# Mutational analysis of a nanobody designed against a bacterial DUF5667 protein

The target was a bacterial DUF5667 domain-containing protein: MKRFRKLLLASLALLFLASLAHGQTIQKDYLSNLEADKIRDAETPNERIKLFLTFADDRLKKFQYELDHPSQTRHSEILNYLMNSYIGCVDDASDLIQEGIEKQQNIRAGIDLMSNKAKEFLEILKKISADAKEIEIYKFNLDDAIEGTQDAISDAEKAKKNVAPAPTRRKN

The starting binder was a nanobody (VHH): QVQLVESGGGLVQPRGSLRLSCAASGFTLSYYSVSWYRQAPGKEREMVSTISRRGDRTNYSDSVKGRFTISRDNAKNTVYLHMNSLKPEDTAVYYCNADYGPGGPWGQGTQVTVSS

The site was mostly helical, comprising target residues from Glu77 to Asp95 and from Phe140 to Glu147, together with the loop residues Lys28, Asp29, Tyr30 and Arg74. It offered many acidic side chains alongside aromatic rings and asparagine amides.

All structures and binding outcomes described here were computed, not measured. Residues are numbered sequentially along each chain rather than by an antibody scheme. Each mutant was made from, and compared with, the best design so far, termed the template.

## 1. Y31I+S33K+R53S

Y31I+S33K+R53S underperformed the starting design in silico. Originally, binder Tyr31 lay against target Lys28, Asp29 and Tyr30, Ser33 hydrogen-bonded to target Asn141, and Arg53 formed salt bridges with target Asp91 and Asp144. The mutant could not be placed reliably, so its contacts and the cost of each mutation remained unknown.

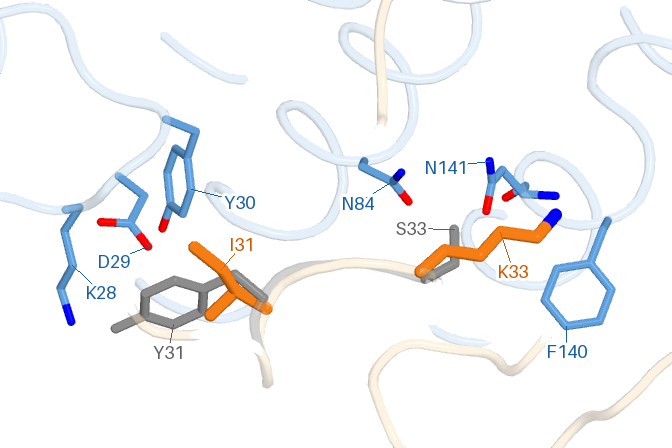
S33K and Y31I laid onto the template's pose near target Asp29, Tyr30 and Asn141, with old side chains gray, new ones orange and target residues blue. Dashes in these pictures mark polar contacts in a single prediction; only those that persist from model to model count as bonds in the text.

## 2. Y32F

Y32F left predicted binding essentially unchanged and was not retained. Tyr32, in CDR1, only grazed target Asp29, Tyr30 and Asn84, while phenylalanine rested against Asp29. The hydroxyl therefore appeared to contribute little.

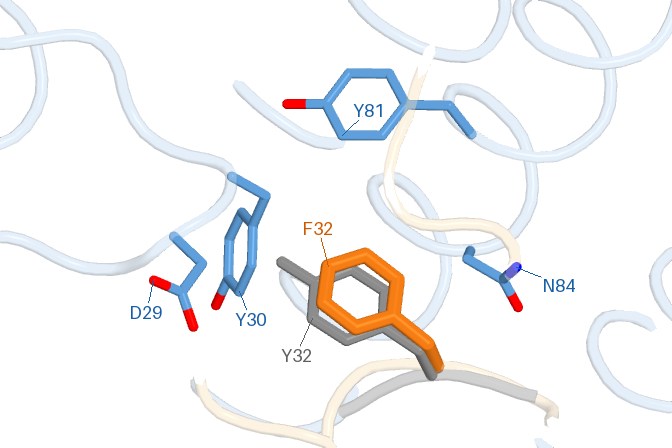
Y32F beside target Asp29, Tyr30, Tyr81 and Asn84.

## 3. S33L+S52V+N59V

S33L+S52V+N59V was predicted to impair binding severely. In the template, Ser33 hydrogen-bonded to target Asn141, while Ser52 and Asn59 of CDR2 contacted target Phe140. Aliphatic side chains cannot form hydrogen bonds, which may have mattered, but no dependable model of the mutant complex emerged to show the cause.

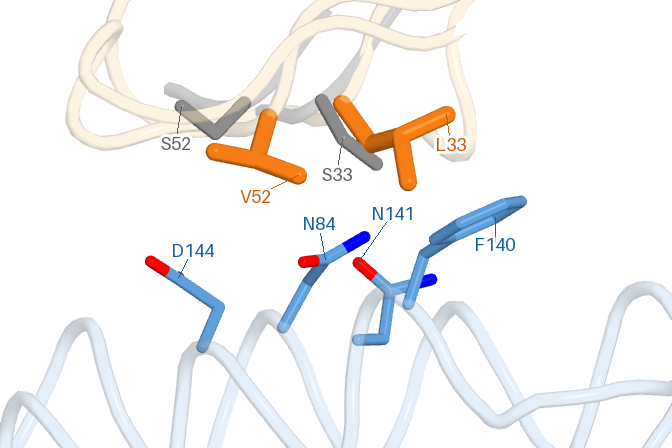
S33L and S52V with target Asn84, Phe140, Asn141 and Asp144.

## 4. G101P

G101P was far superior by the score and became the template. Gly101 of CDR3 had scarcely reached target Glu77 and Tyr81, whereas proline packed against Tyr81. Its ring probably supplied nonpolar surface and stiffened the loop.

The nanobody also shifted. Its Ser33 gained a backbone hydrogen bond to target Asn84, Arg54 a salt bridge to target Asp95, and Pro102 contact with target Glu77, although Arg53 lost its bridge to target Asp144.

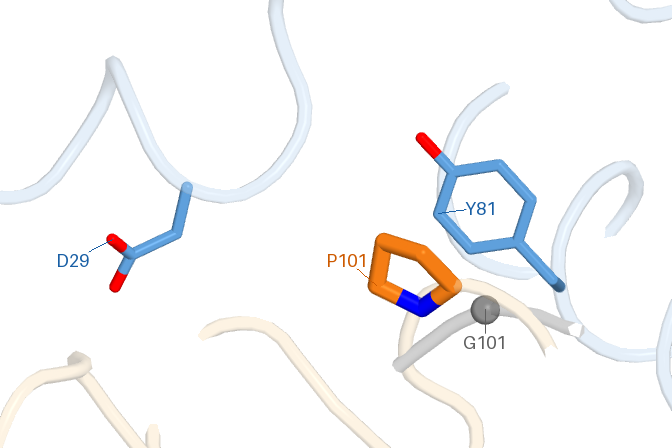
G101P with target Asp29 and Tyr81.

## 5. S33H

S33H was expected to hurt binding. Binder Ser33 had hydrogen-bonded to target Asn84 and Asn141; histidine instead leaned on Asn84 and bonded to target Asp144. The binder moved, gaining some contacts but losing the salt bridge from its Arg53 to target Asp91. The imidazole was probably too bulky to fit as serine had.

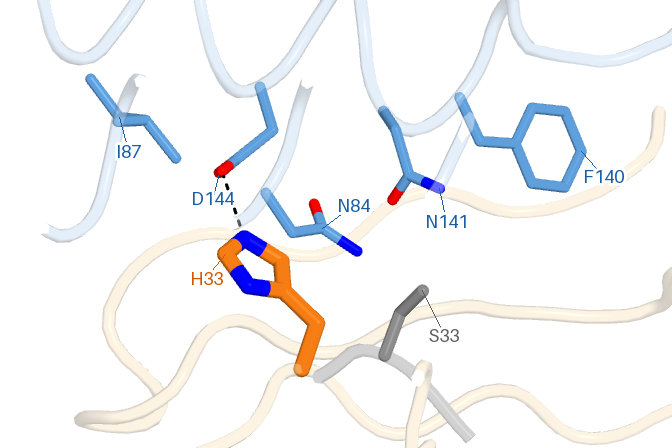
S33H among target Asn84, Phe140, Asn141 and Asp144.

## 6. R54A

R54A was predicted to destabilize the complex. Arg54 of CDR2 had paired with target Asp91 and Asp95, whereas alanine made no persistent contact. In the altered pose, binder Pro101 left target Tyr81, and binder Asp56 and Asp99 approached target Glu147 and Glu77, respectively. A positive charge at position 54 plausibly helped orient the nanobody on this acidic surface.

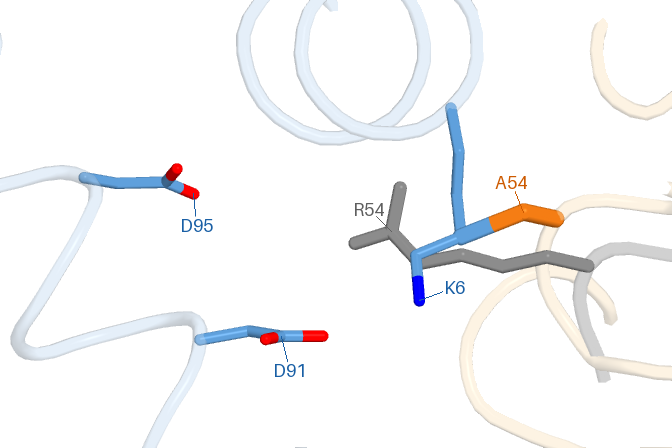
R54A with target Lys6, Asp91 and Asp95.

## 7. Y32F+S52N+D56N

Y32F+S52N+D56N outperformed the template in silico and was carried forward. Binder Phe32 again met target Asp29. Asn52 preserved the serine's contact with target Phe140 and added packing and a hydrogen bond with target Asp144. Binder Asp56 had sat near that same carboxylate, while neutral Asn56 had no stable partner.

Because Y32F alone had made no difference, the gain probably involved the new hydrogen bond, relief of charge repulsion, or both.

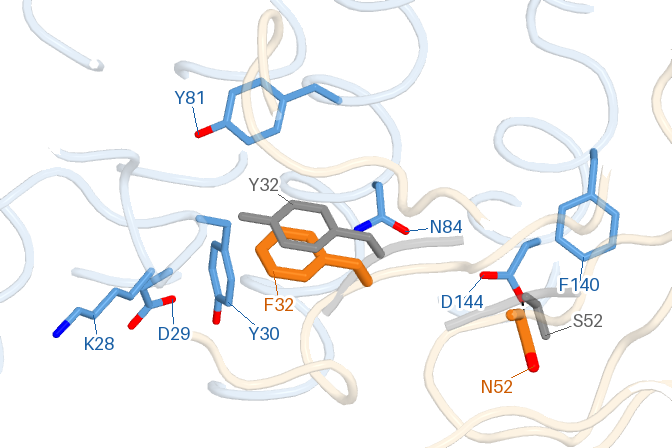
Y32F and S52N with target Asp29, Tyr30, Phe140 and Asp144.

## 8. F32W+S33T

F32W+S33T was predicted to improve binding, and both mutations entered the template. Where binder Phe32 had packed only against target Asp29, the larger indole also reached target Tyr30, Tyr81 and Asn84. Thr33 kept the serine's hydrogen bonds to target Asn84 and Asn141 and added packing against Asn141 and neighbouring Phe140, presumably through its methyl group. Either mutation, or both, could have produced the gain.

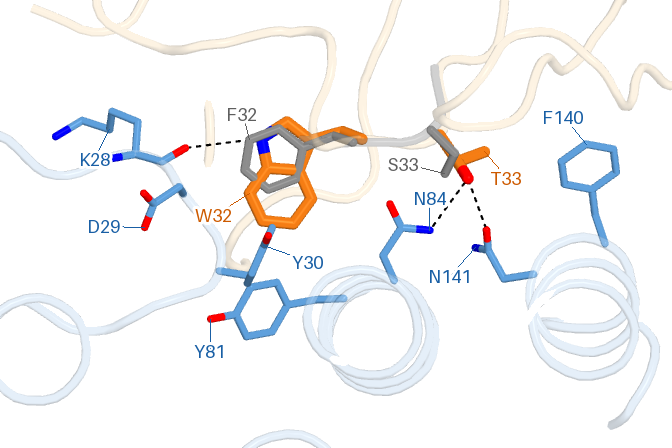
F32W and S33T with target Asp29, Tyr30, Tyr81, Asn84, Phe140 and Asn141.

## 9. P102Y

By the score, P102Y was inferior. Pro102 of CDR3 had nestled among target Arg74, Glu77, Ile78 and Tyr81. Tyrosine engaged only Arg74, through packing and a backbone hydrogen bond, and binder Gly103 lost its backbone bond to target Glu77. A new salt bridge from binder Arg57 to target Asp143 apparently did not make up for proline's compact fit.

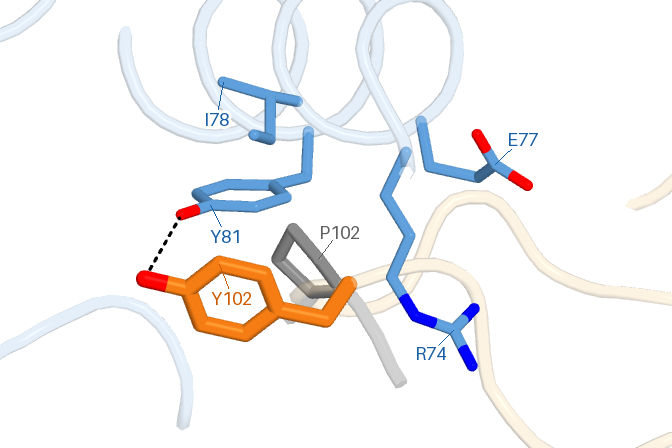
P102Y beside target Arg74, Glu77, Ile78 and Tyr81.

## 10. T50R+D99S+P102T

T50R+D99S+P102T was predicted to destabilize the complex greatly. Binder residue 50 contacted target Phe140 as either threonine or arginine. Ser99 still touched target Asn80 but lacked the aspartate's packing against target Asn84 and hydrogen bond to Asn141, and Thr102 made only glancing contacts where proline had fitted closely. The binder shifted, and its Gly103 lost the bond to target Glu77. These losses suggested a loosened CDR3 without singling out one mutation.

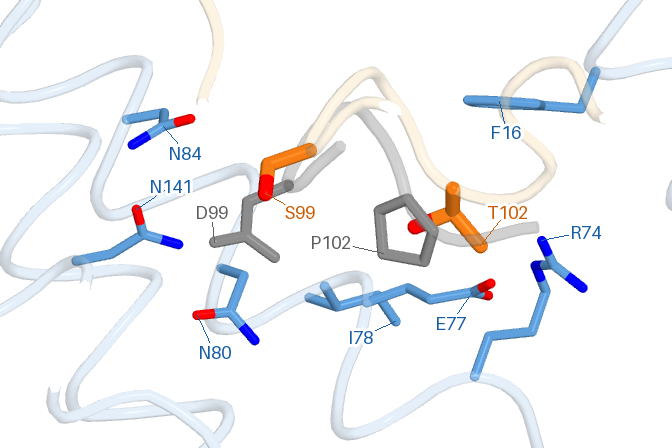
P102T and D99S with target Arg74, Glu77, Asn80, Asn84 and Asn141.

## 11. W32R+P102I+G103D

In silico, W32R+P102I+G103D underperformed by a wide margin. Binder Arg32 traded the indole's broad packing for a salt bridge with target Asp29, and Asp103 paired with target Arg74 in place of glycine's backbone bond to Glu77. Of the proline's partners, Ile102 retained only target Tyr81, and the pose changed. The new ion pairs seemingly could not offset the lost packing and backbone bonding.

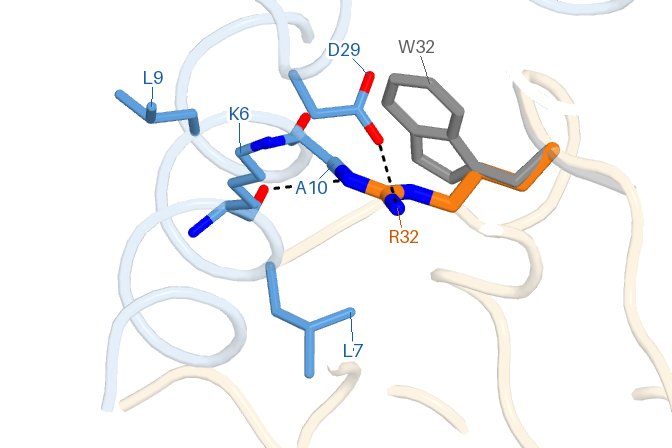
W32R, with the old binder laid onto the new pose, near target Lys6, Leu7, Leu9, Ala10 and Asp29.

## 12. F27Q+R54Y

F27Q+R54Y was expected to hurt binding substantially. Binder residue 27 remained peripheral, brushing target Lys28 before and Asp29 afterwards. Tyr54 packed against and hydrogen-bonded to target Asp91, but gave up the arginine's salt bridges to Asp91 and Asp95. The lost charge may have mattered, as may a role for Phe27 in supporting CDR1; the two were not separated.

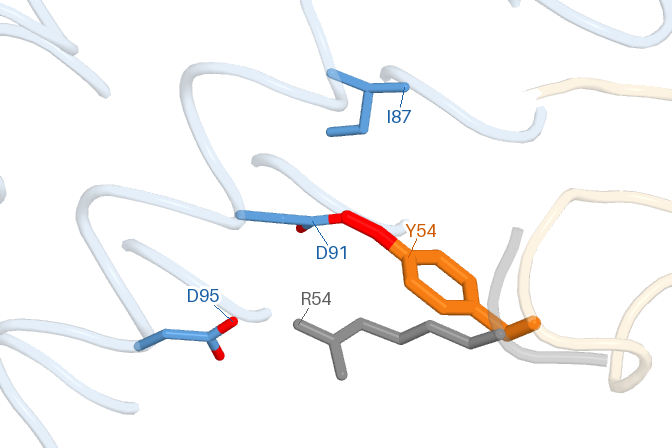
R54Y beside target Ile87, Asp91 and Asp95.

## 13. N52G+R54K

N52G+R54K was about level with the template by the score and was not adopted. Binder Gly52 lost the asparagine's hold on target Asp144 and only skimmed Phe140, while Lys54 hardly reached target Asp91 and did not reproduce the arginine's salt bridges. These losses did not explain the neutral result. The retained positive charge may have compensated, along with new bonds from binder Arg53 to target Asp144 and binder Tyr31 to target Lys28.

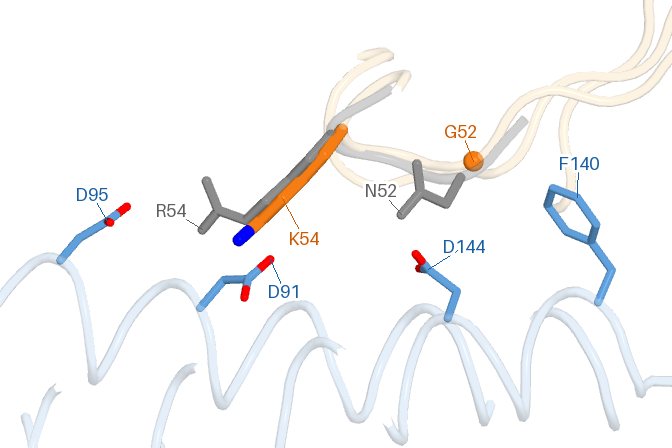
N52G and R54K with target Asp91, Asp95, Phe140 and Asp144.

## 14. W32Q

For W32Q, a large impairment of binding was predicted. Binder Trp32 had spanned target Asp29, Tyr30, Tyr81 and Asn84, whereas glutamine made only marginal contact with Asp29. This single mutation suggested that a broad aromatic surface, linking the target's loop and helix, was central to the interface.

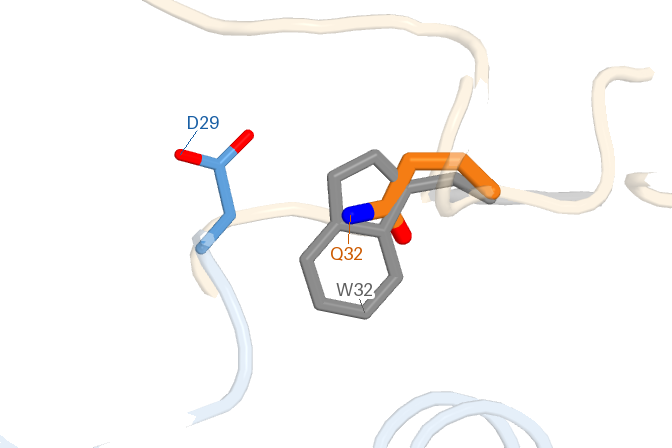
W32Q near target Asp29, with the old binder laid onto the new pose.

## 15. Y31F

Y31F was expected neither to help nor to hurt, and the template was kept. Both rings lay against target Asp29 and Tyr30, with phenylalanine also contacting target Lys28. The hydroxyl of binder Tyr31 thus seemed dispensable.

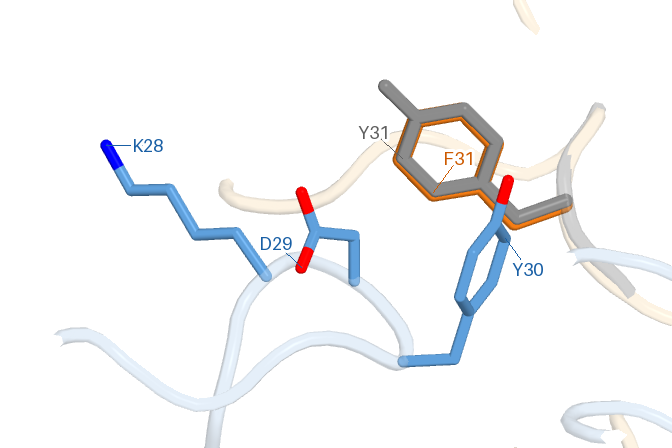
Y31F beside target Lys28, Asp29 and Tyr30.

## The final design and the preferences of the site

The best design was mutant 8, which carried Y32W+S33T+S52N+D56N+G101P relative to the start. It was far superior to the starting nanobody by the score, and its interface was modelled with confidence.

Its sequence was: QVQLVESGGGLVQPRGSLRLSCAASGFTLSYWTVSWYRQAPGKEREMVSTINRRGNRTNYSDSVKGRFTISRDNAKNTVYLHMNSLKPEDTAVYYCNADYPPGGPWGQGTQVTVSS

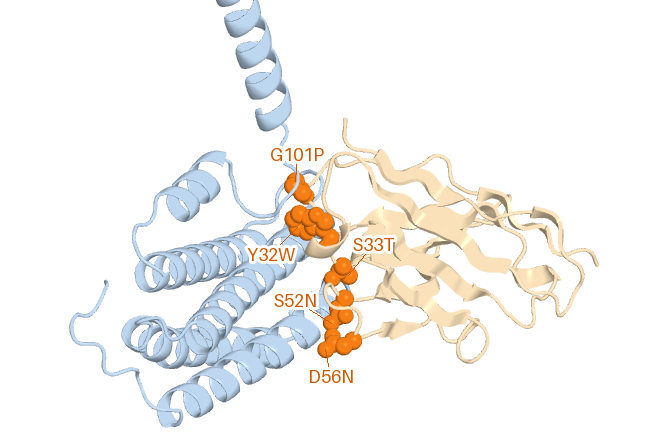
The final complex, with the target pale blue, the binder pale orange and side chains that differ from the start as orange spheres.

In CDR1, the predictions favored an aromatic ring at position 31, tryptophan at 32 to reach from target Asp29 and Tyr30 to Tyr81 and Asn84, and a small hydroxyl-bearing residue at 33 to bond with target Asn84 and Asn141. In CDR3, they favored prolines at 101 and 102 against target Tyr81, flanked by the hydrogen-bonding Asp99 and Gly103, neither of which was varied alone. In CDR2, they favored a positive charge at 54 facing target Asp91 and Asp95, with binder Arg53 alongside. Asparagines at binder positions 52 and 56 suited the region around target Phe140 and Asp144, although they were introduced together and Asn52 proved replaceable in one combination.

The predictions argued against bulky residues at binder position 33, flexible polar residues at 32, removal of the charge at 54 and replacement of Pro102.